# Reading a nanobody interface on an Oceanospirillales dehydrogenase

A tyrosine stands out on one helix of our target, a dehydrogenase from Oceanospirillales, offering a broad aromatic ring in a site rich in aliphatic and polar side chains. Our binder is a nanobody of 123 residues.

Target sequence: MTAYQLHHLNFLKIAYNNFIKQEPFTLEEITAEEEQFILDFQQLIHDFEQGVEHVYVDGEEFLDKTFRMYPQLAHLVARDLLWYFGGNCLHNMADIELEKFQQLDELRFAAEEKGEEFDYINARASVFGQN

Starting nanobody: DVQLVESGGGLVQPGGSLRLSCAASGFTPSIKVVSWFRQAPGKEREFIGAIWWLIGITYYADSEKGRFTISRDNSKNTLYLQMNSLRPEDTAVYYCAASDSVVIKYEETYNYWGQGTLVTVSS

The two are predicted to dock like this:
């Protein structure tokens, strides 16, 4: 697993930890739909850890479901994940946000072509601080 | 058959540390979470923390953050509870429990229980 992939796995795990601390997931009685959402979240994290290629499609579908079912919790999902999974997730991103993630990707690819390590966190802070 | 066996309990001085083990066997794919609970004399059973069995993420009761650490060894199918800076009020029987529900803080949802291991914190 690349460092880039590990950063996004960590974003996904952070989102999971934050979700499980919120209603309705803290309640003793939850609906079957709410239970299945948590199970799907766990399966996505597991599949990501195992390097399953369909994780991109599954992640896109999961985030789309998240924003429909739990719009009040959408802020707990790092924007990086929307870019990472792509597809319909990109409709939830403003043009300036898309431009900055594109710039961040170009910096990463340039570093990789030179055989250099890419410091994602510092590069991200620099790109997103340039308003 | 799902079985849980706690071990590692005993007498320890205040400020000491102790590591509890929960040996698990017979787990089915339906097991979602494994947790530690404790029961002090004359009190109700109290949730300490849990681990999500599929993904290994831990969750702690608000009151236990910082002194207790839950971990597991997948190769031995064993759950651990590392307890540091122990106090007399930590004296309790400590239980390992497993559930096929995603609900974690409520003992009523746990299907399988160990017999418990006694921890006594005393001078």
């Amino acid at each position: 697993m690349t460092a880039y992939q590990l950063h996004h796995l960590n974003f996904l795990k952070i989102a999971y930890n934050n979700f499980i601390k919120q209603e309705p997931f803290t309640l003793e009685e939850i609906t079957a739909e709410e239970e299945q959402f948590i199970l799907d979240f766990q399966q996505l994290i597991h599949d990501f850890e195992q390097g399953v290629e369909h994780v991109y499609v599954d992640g896109e579908e999961f985030l789309d479901k998240t924003f429909r079912m739990y719009p009040q919790l959408a802020h707990l999902v790092a924007r990086d994940l929307l870019w990472y999974f792509g597809g319909n997730c990109l409709h939830n991103m403003a043009d300036i946000e898309l431009e900055k993630f594109q710039q961040l990707d170009e910096l990463r690819f340039a570093a990789e072509e030179k055989g250099e390590e890419f410091d994602y966190i510092n590069a991200r802070a620099s790109v997103f601080g340039q308003n | 058959d799902v079985q849980l066996v706690e071990s590692g309990g005993g007498l320890v001085q205040p400020g000491g540390s102790l590591r509890l083990s929960c040996a698990a066997s017979g787990f089915t794919p339906s097991i979602k979470v494994v947790s530690w609970f404790r029961q002090a004399p004359g009190k109700e059973r109290e949730f300490i923390g849990a681990i999500w069995w599929l993904i290994g993420i831990t969750y702690y009761a608000d009151s236990e953050k910082g002194r207790f650490t839950i971990s597991r060894d997948n190769s031995k199918n064993t759950l651990y509870l590392q307890m540091n800076s122990l106090r007399p009020e930590d004296t309790a029987v400590y239980y390992c429990a497993a559930s096929d529900s995603v609900v974690i803080k409520y003992e009523e949802t746990y299907n399988y229980w160990g017999q418990g291991t006694l921890v006594t914190v005393s001078s």

All structures here are computed, and every verdict on binding comes from a prediction about the interface, not a measurement. Numbering runs sequentially along each chain rather than by an antibody scheme. Each mutant is made from, and compared with, the working design, meaning the best nanobody so far.

## I55F and V102F

Is the I55F, V102F mutant a predicted improvement or a regression?

Result: A large regression. In CDR2, Ile55 nestles among the target's Tyr16, Gln42, Ile45 and His46, while Val102 in CDR3 meets target Glu35, Ile38 and Leu39. With two phenylalanines, the nanobody cannot be placed reliably. Crowding is plausible, but either ring could be responsible.

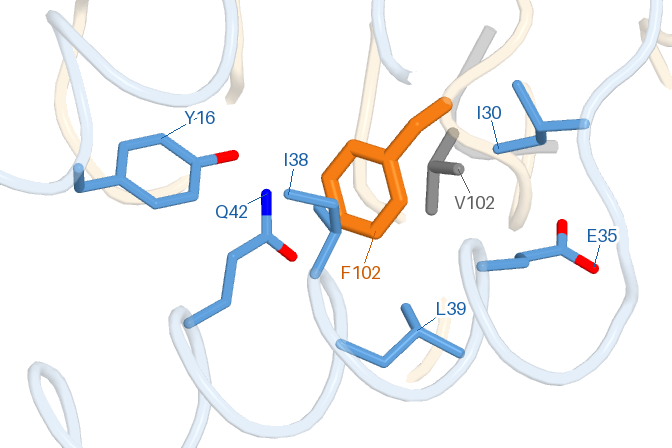
V102F is shown near target Glu35, Ile38 and Leu39, with the old side chain gray, the new one orange and target residues blue. Dashes in these pictures mark polar contacts in a single prediction; some don't hold up in repeat predictions, and the text doesn't count them.

## K32Y and W52F

Are K32Y and W52F likely to strengthen binding?

Result: No, they are predicted to weaken it greatly. Beforehand, Lys32 in CDR1 leans on target Leu39, and Trp52 in CDR2 covers target Tyr16, Ile20 and Gln42. The mutant has no dependable bound arrangement, so there are no new contacts to explain the loss.

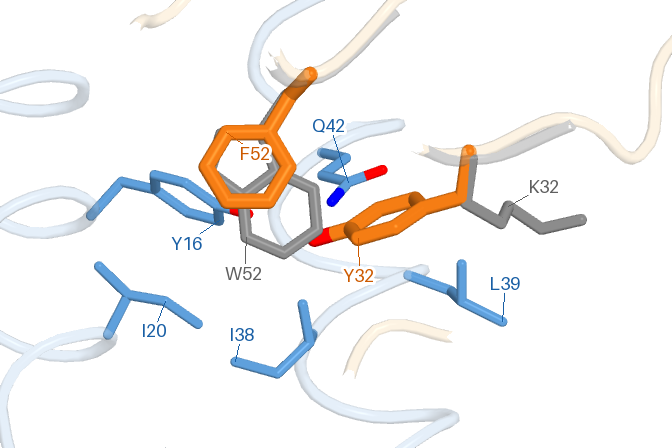
K32Y and W52F are laid onto the earlier design's pose, near target Tyr16, Ile20, Leu39 and Gln42.

## L54V and Y106K

How should we expect L54V and Y106K to change binding?

Result: They sharply erode predicted binding. The binder's Leu54 rests against target Gln42 and His46. Its Tyr106 lies along a target loop, hydrogen-bonding to the Thr26 backbone and touching Leu27 and Glu28. The mutant's placement is uncertain, perhaps because valine has less reach, or because lysine cannot replace a ring and its hydroxyl.

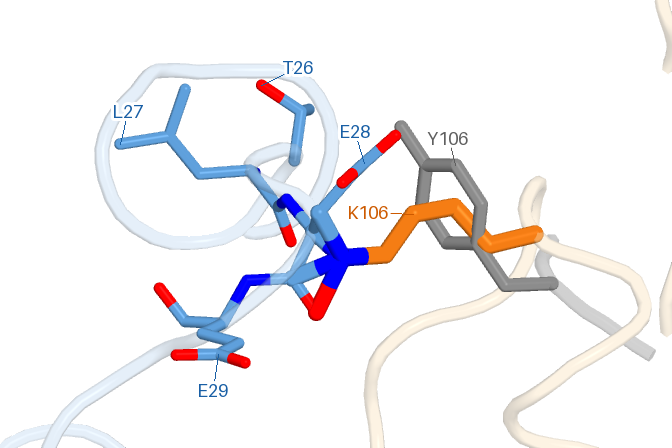
Y106K is shown beside target Thr26, Leu27 and Glu28.

## I57V

How would you describe the predicted impact of I57V?

Result: Negative, most likely. Ile57 in CDR2 touches target Lys13 and Tyr16. Valine keeps both and adds target Asn17, so the contacts alone do not explain the decline. Isoleucine's shape may simply fit this surface better.

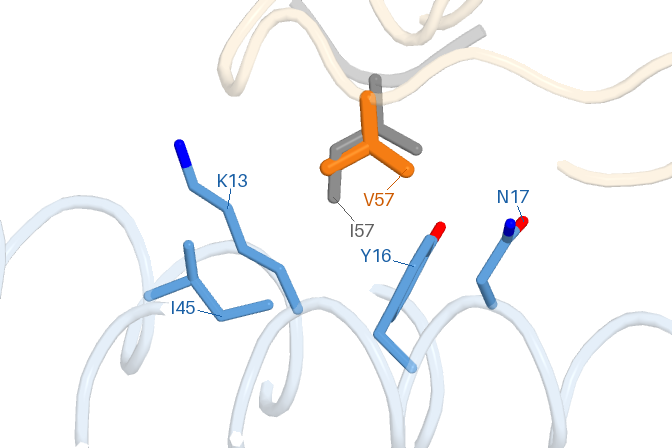
I57V is shown with target Lys13, Tyr16 and Asn17.

## I55L

How do you rate I55L: helps, hurts, or neutral?

Result: It hurts predicted binding badly. The binder's Ile55 sits between target Tyr16 and the helix carrying Gln42, Ile45 and His46, and leucine leaves no trustworthy pose. The two side chains are isomers, which suggests that the position of the branch matters here beyond hydrophobicity.

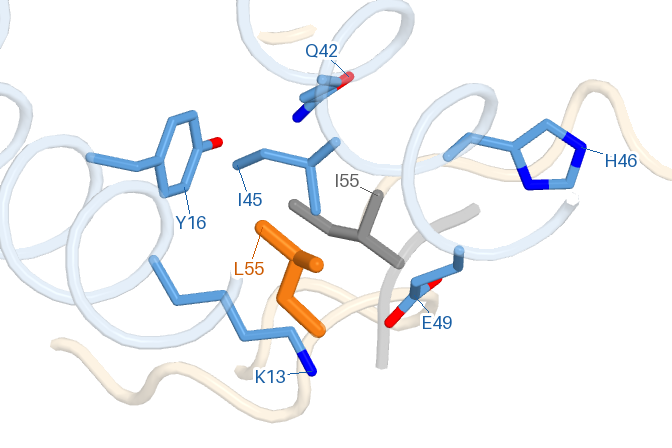
I55L is shown among target Tyr16, Gln42, Ile45 and His46.

## W52Y and E108S

Would you estimate that W52Y with E108S improves, impairs, or maintains binding?

Result: The pair improves predicted binding, and both substitutions enter the working design. The binder's Tyr52 retains target Tyr16 and Ile20 but gives up Gln42. In CDR3, Glu108 holds a negative charge near target Glu28, whereas Ser108 hydrogen-bonds to it. Relief of repulsion is a reasonable inference, though neither substitution is tested alone.

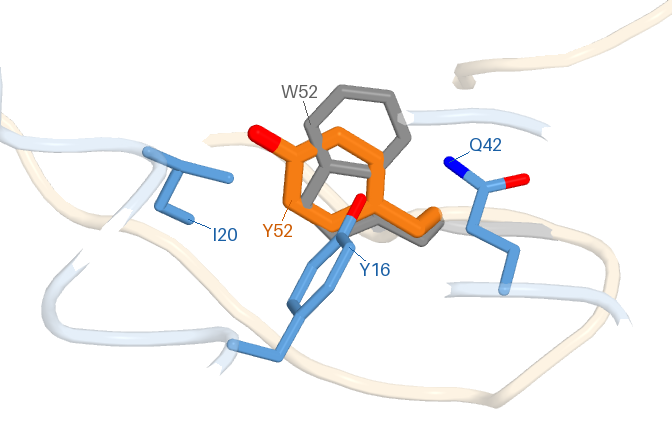
W52Y is shown with target Tyr16, Ile20 and Gln42.

## V34M

Against this new working design, is V34M a predicted improvement or a regression?

Result: An improvement, and it is carried forward. Neither valine nor methionine at this CDR1 position makes lasting contact with the target. Elsewhere, however, the binder's Ser101 gains a hydrogen bond to target Glu35. Methionine may act indirectly, adjusting the packing that supports the binding loops.

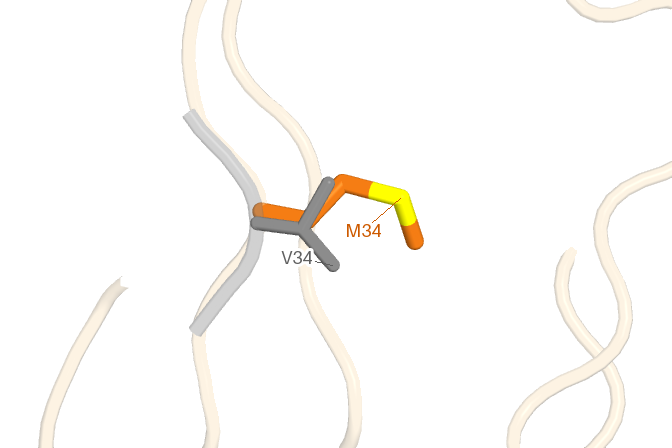
V34M is shown with no target residue close enough to draw.

## I57S and V102Y

Should we expect I57S and V102Y to strengthen binding?

Result: No, modelled binding is far weaker, and no convincing pose emerges. In the working design, Ile57 meets target Lys13 and Tyr16, while Val102 fits against target Glu35, Ile38 and Leu39, its backbone hydrogen-bonding to Glu35. Serine removes nonpolar surface and tyrosine adds bulk; either could spoil the fit.

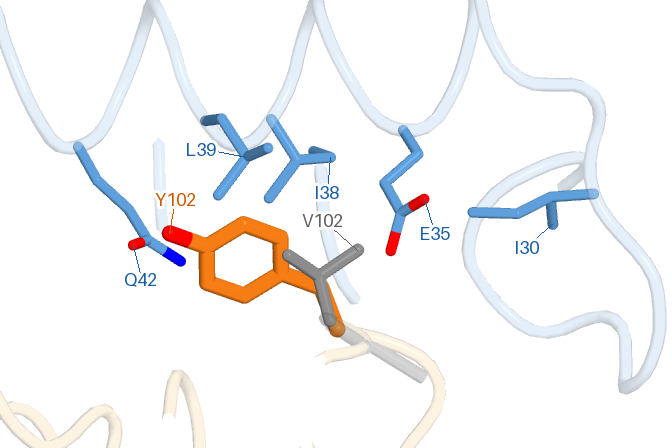
V102Y is laid onto the earlier design's pose, near target Glu35, Ile38 and Leu39.

## L54M and S108R

Briefly, what do L54M and S108R do to predicted binding?

Result: They erode it severely. Like leucine, the binder's Met54 touches target Gln42 and His46. Its Arg108 replaces serine's hydrogen bond to target Glu28 with a salt bridge, while its Ser101 loses the bond to target Glu35. These changes hardly explain so large a drop, but they show that an attractive charge pair guarantees nothing.

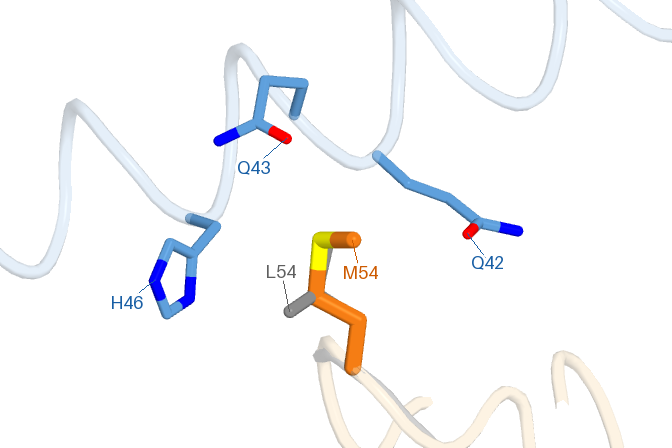
L54M is shown beside target Gln42, Gln43 and His46.

## Y52F and D100K

What impact would you expect from Y52F with D100K?

Result: Most likely a negligible one on predicted binding, so the working design stays. The binder's Phe52 covers target Tyr16 and Ile20 as tyrosine does. Position 100 in CDR3 only grazes target Glu35 as either aspartate or lysine, perhaps too lightly for charge to matter.

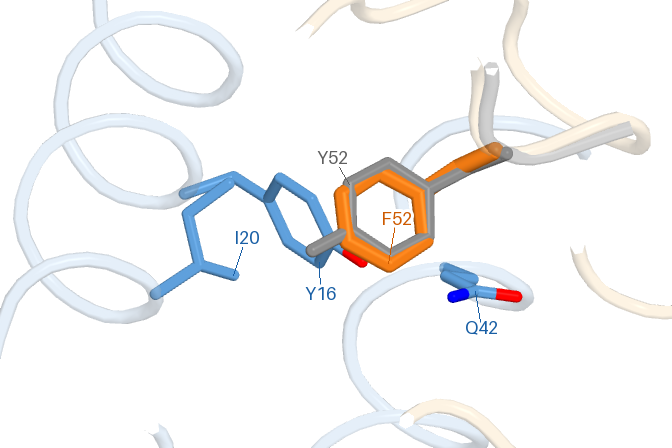
Y52F, from the double mutant, is shown with target Tyr16, Ile20 and Gln42.

## Y52F

Does Y52F alone help, hurt, or come out neutral?

Result: It is predicted to be neutral and is not kept. Either ring meets target Tyr16 and Ile20, so the hydroxyl seems dispensable. The bond from binder Ser101 to target Glu35 also disappears without evident cost, which cautions us against crediting it for the V34M gain.

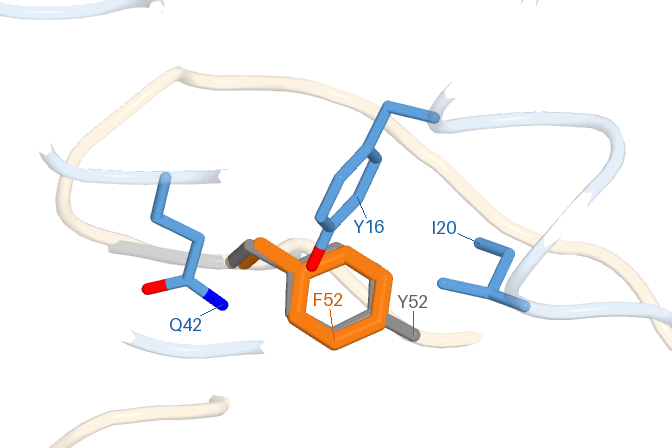
Y52F is shown near target Tyr16, Ile20 and Gln42.

## I57V and S101H

What is your estimate for I57V with S101H: is binding improved, impaired, or maintained?

Result: It is predicted to be heavily impaired. The binder's Val57 still touches target Lys13 and Tyr16. Its His101 presses on target Ile30 and Glu35 in place of serine's hydrogen bond, and its Val102 loses the backbone bond to Glu35. Since I57V alone costs less in the starting design, histidine plausibly adds harm by displacing CDR3.

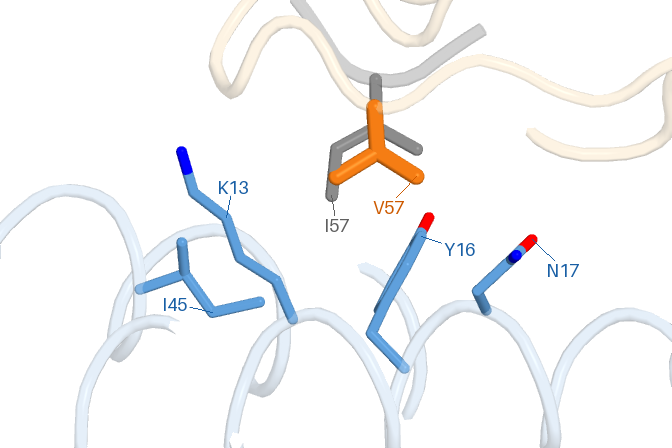
I57V is shown near target Lys13, Tyr16 and Asn17.

## Y59R

In terms of modelled binding, is Y59R an improvement or a regression?

Result: A major regression. Tyr59 in CDR2 lies against target Ile20 and Lys21. Arginine reaches the same residues, but the nanobody shifts on the target. Losing the aromatic face and bringing a positive charge near that lysine may both contribute.

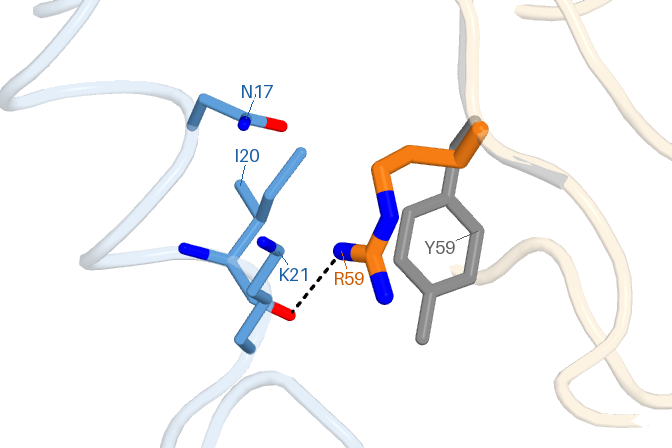
Y59R is shown with target Asn17, Ile20 and Lys21.

## Y52M and S101W

Is stronger binding likely with Y52M and S101W?

Result: No, much weaker binding is predicted. The binder's Met52 keeps target Tyr16 but loses Ile20. Its Trp101 trades serine's hydrogen bond for contact with target Ile30 and Glu35, and its Val102 loses the backbone bond to Glu35. The resemblance to the histidine mutant suggests that bulk at 101 is disruptive, although neither mutant isolates it.

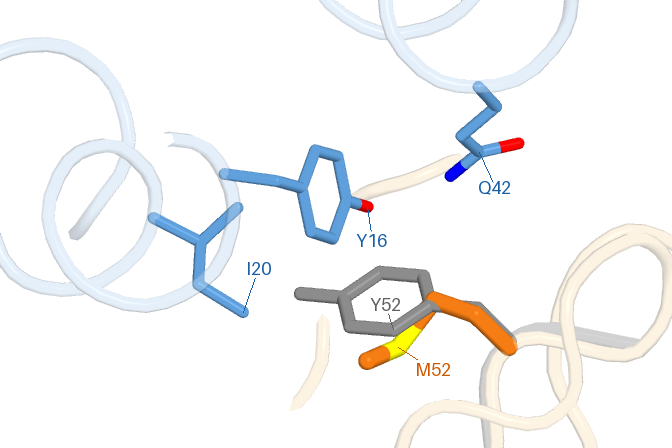
Y52M is shown with target Tyr16, Ile20 and Gln42.

## I57F

Put simply, how does I57F change predicted binding?

Result: It erodes it. The binder's Phe57 keeps isoleucine's contacts with target Lys13 and Tyr16 and adds Asn17. A smaller and a larger side chain both fare worse here, so shape probably matters more than touching extra residues.

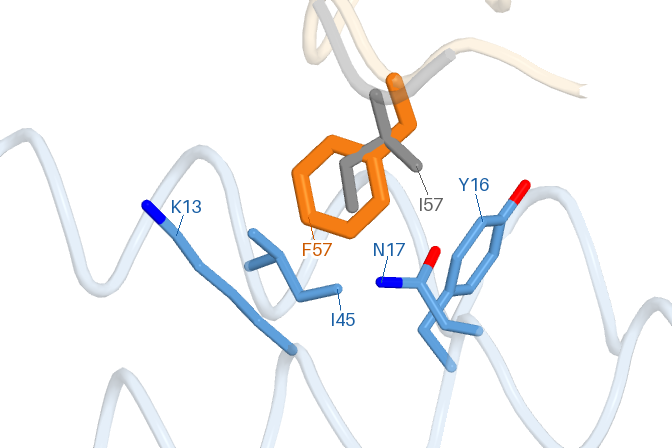
I57F is shown beside target Lys13, Tyr16 and Asn17.

## What does this target want?

The best design carries V34M, W52Y and E108S. Its predicted binding is far better than that of the start, and its interface is modelled with confidence.

Final nanobody: DVQLVESGGGLVQPGGSLRLSCAASGFTPSIKVMSWFRQAPGKEREFIGAIYWLIGITYYADSEKGRFTISRDNSKNTLYLQMNSLRPEDTAVYYCAASDSVVIKYESTYNYWGQGTLVTVSS

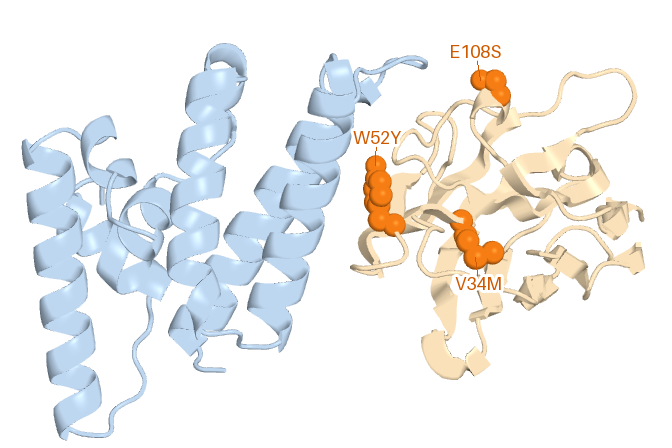
The whole final complex shows the target in pale blue and the binder in pale orange, with side chains that differ from the start as orange spheres.

The predictions favor a closely fitted, largely nonpolar CDR2 around target Tyr16 and Ile20: isoleucines at 55 and 57, tyrosine at 59, and either tyrosine or phenylalanine at 52. Binder Leu54 and Lys32 add contacts along the helix bearing target Leu39 and Gln42, and methionine is preferred to valine at binder position 34, away from the interface.

In CDR3, where the evidence comes from paired substitutions, the predictions favor compact Ser101 and Val102 by target Glu35, Tyr106 along the target loop, and neutral Ser108 beside target Glu28. They advise against reshaping the CDR2 isoleucines or placing arginine at binder position 59 and, more tentatively, against bulky rings at 101 or 102 and a negative charge at 108.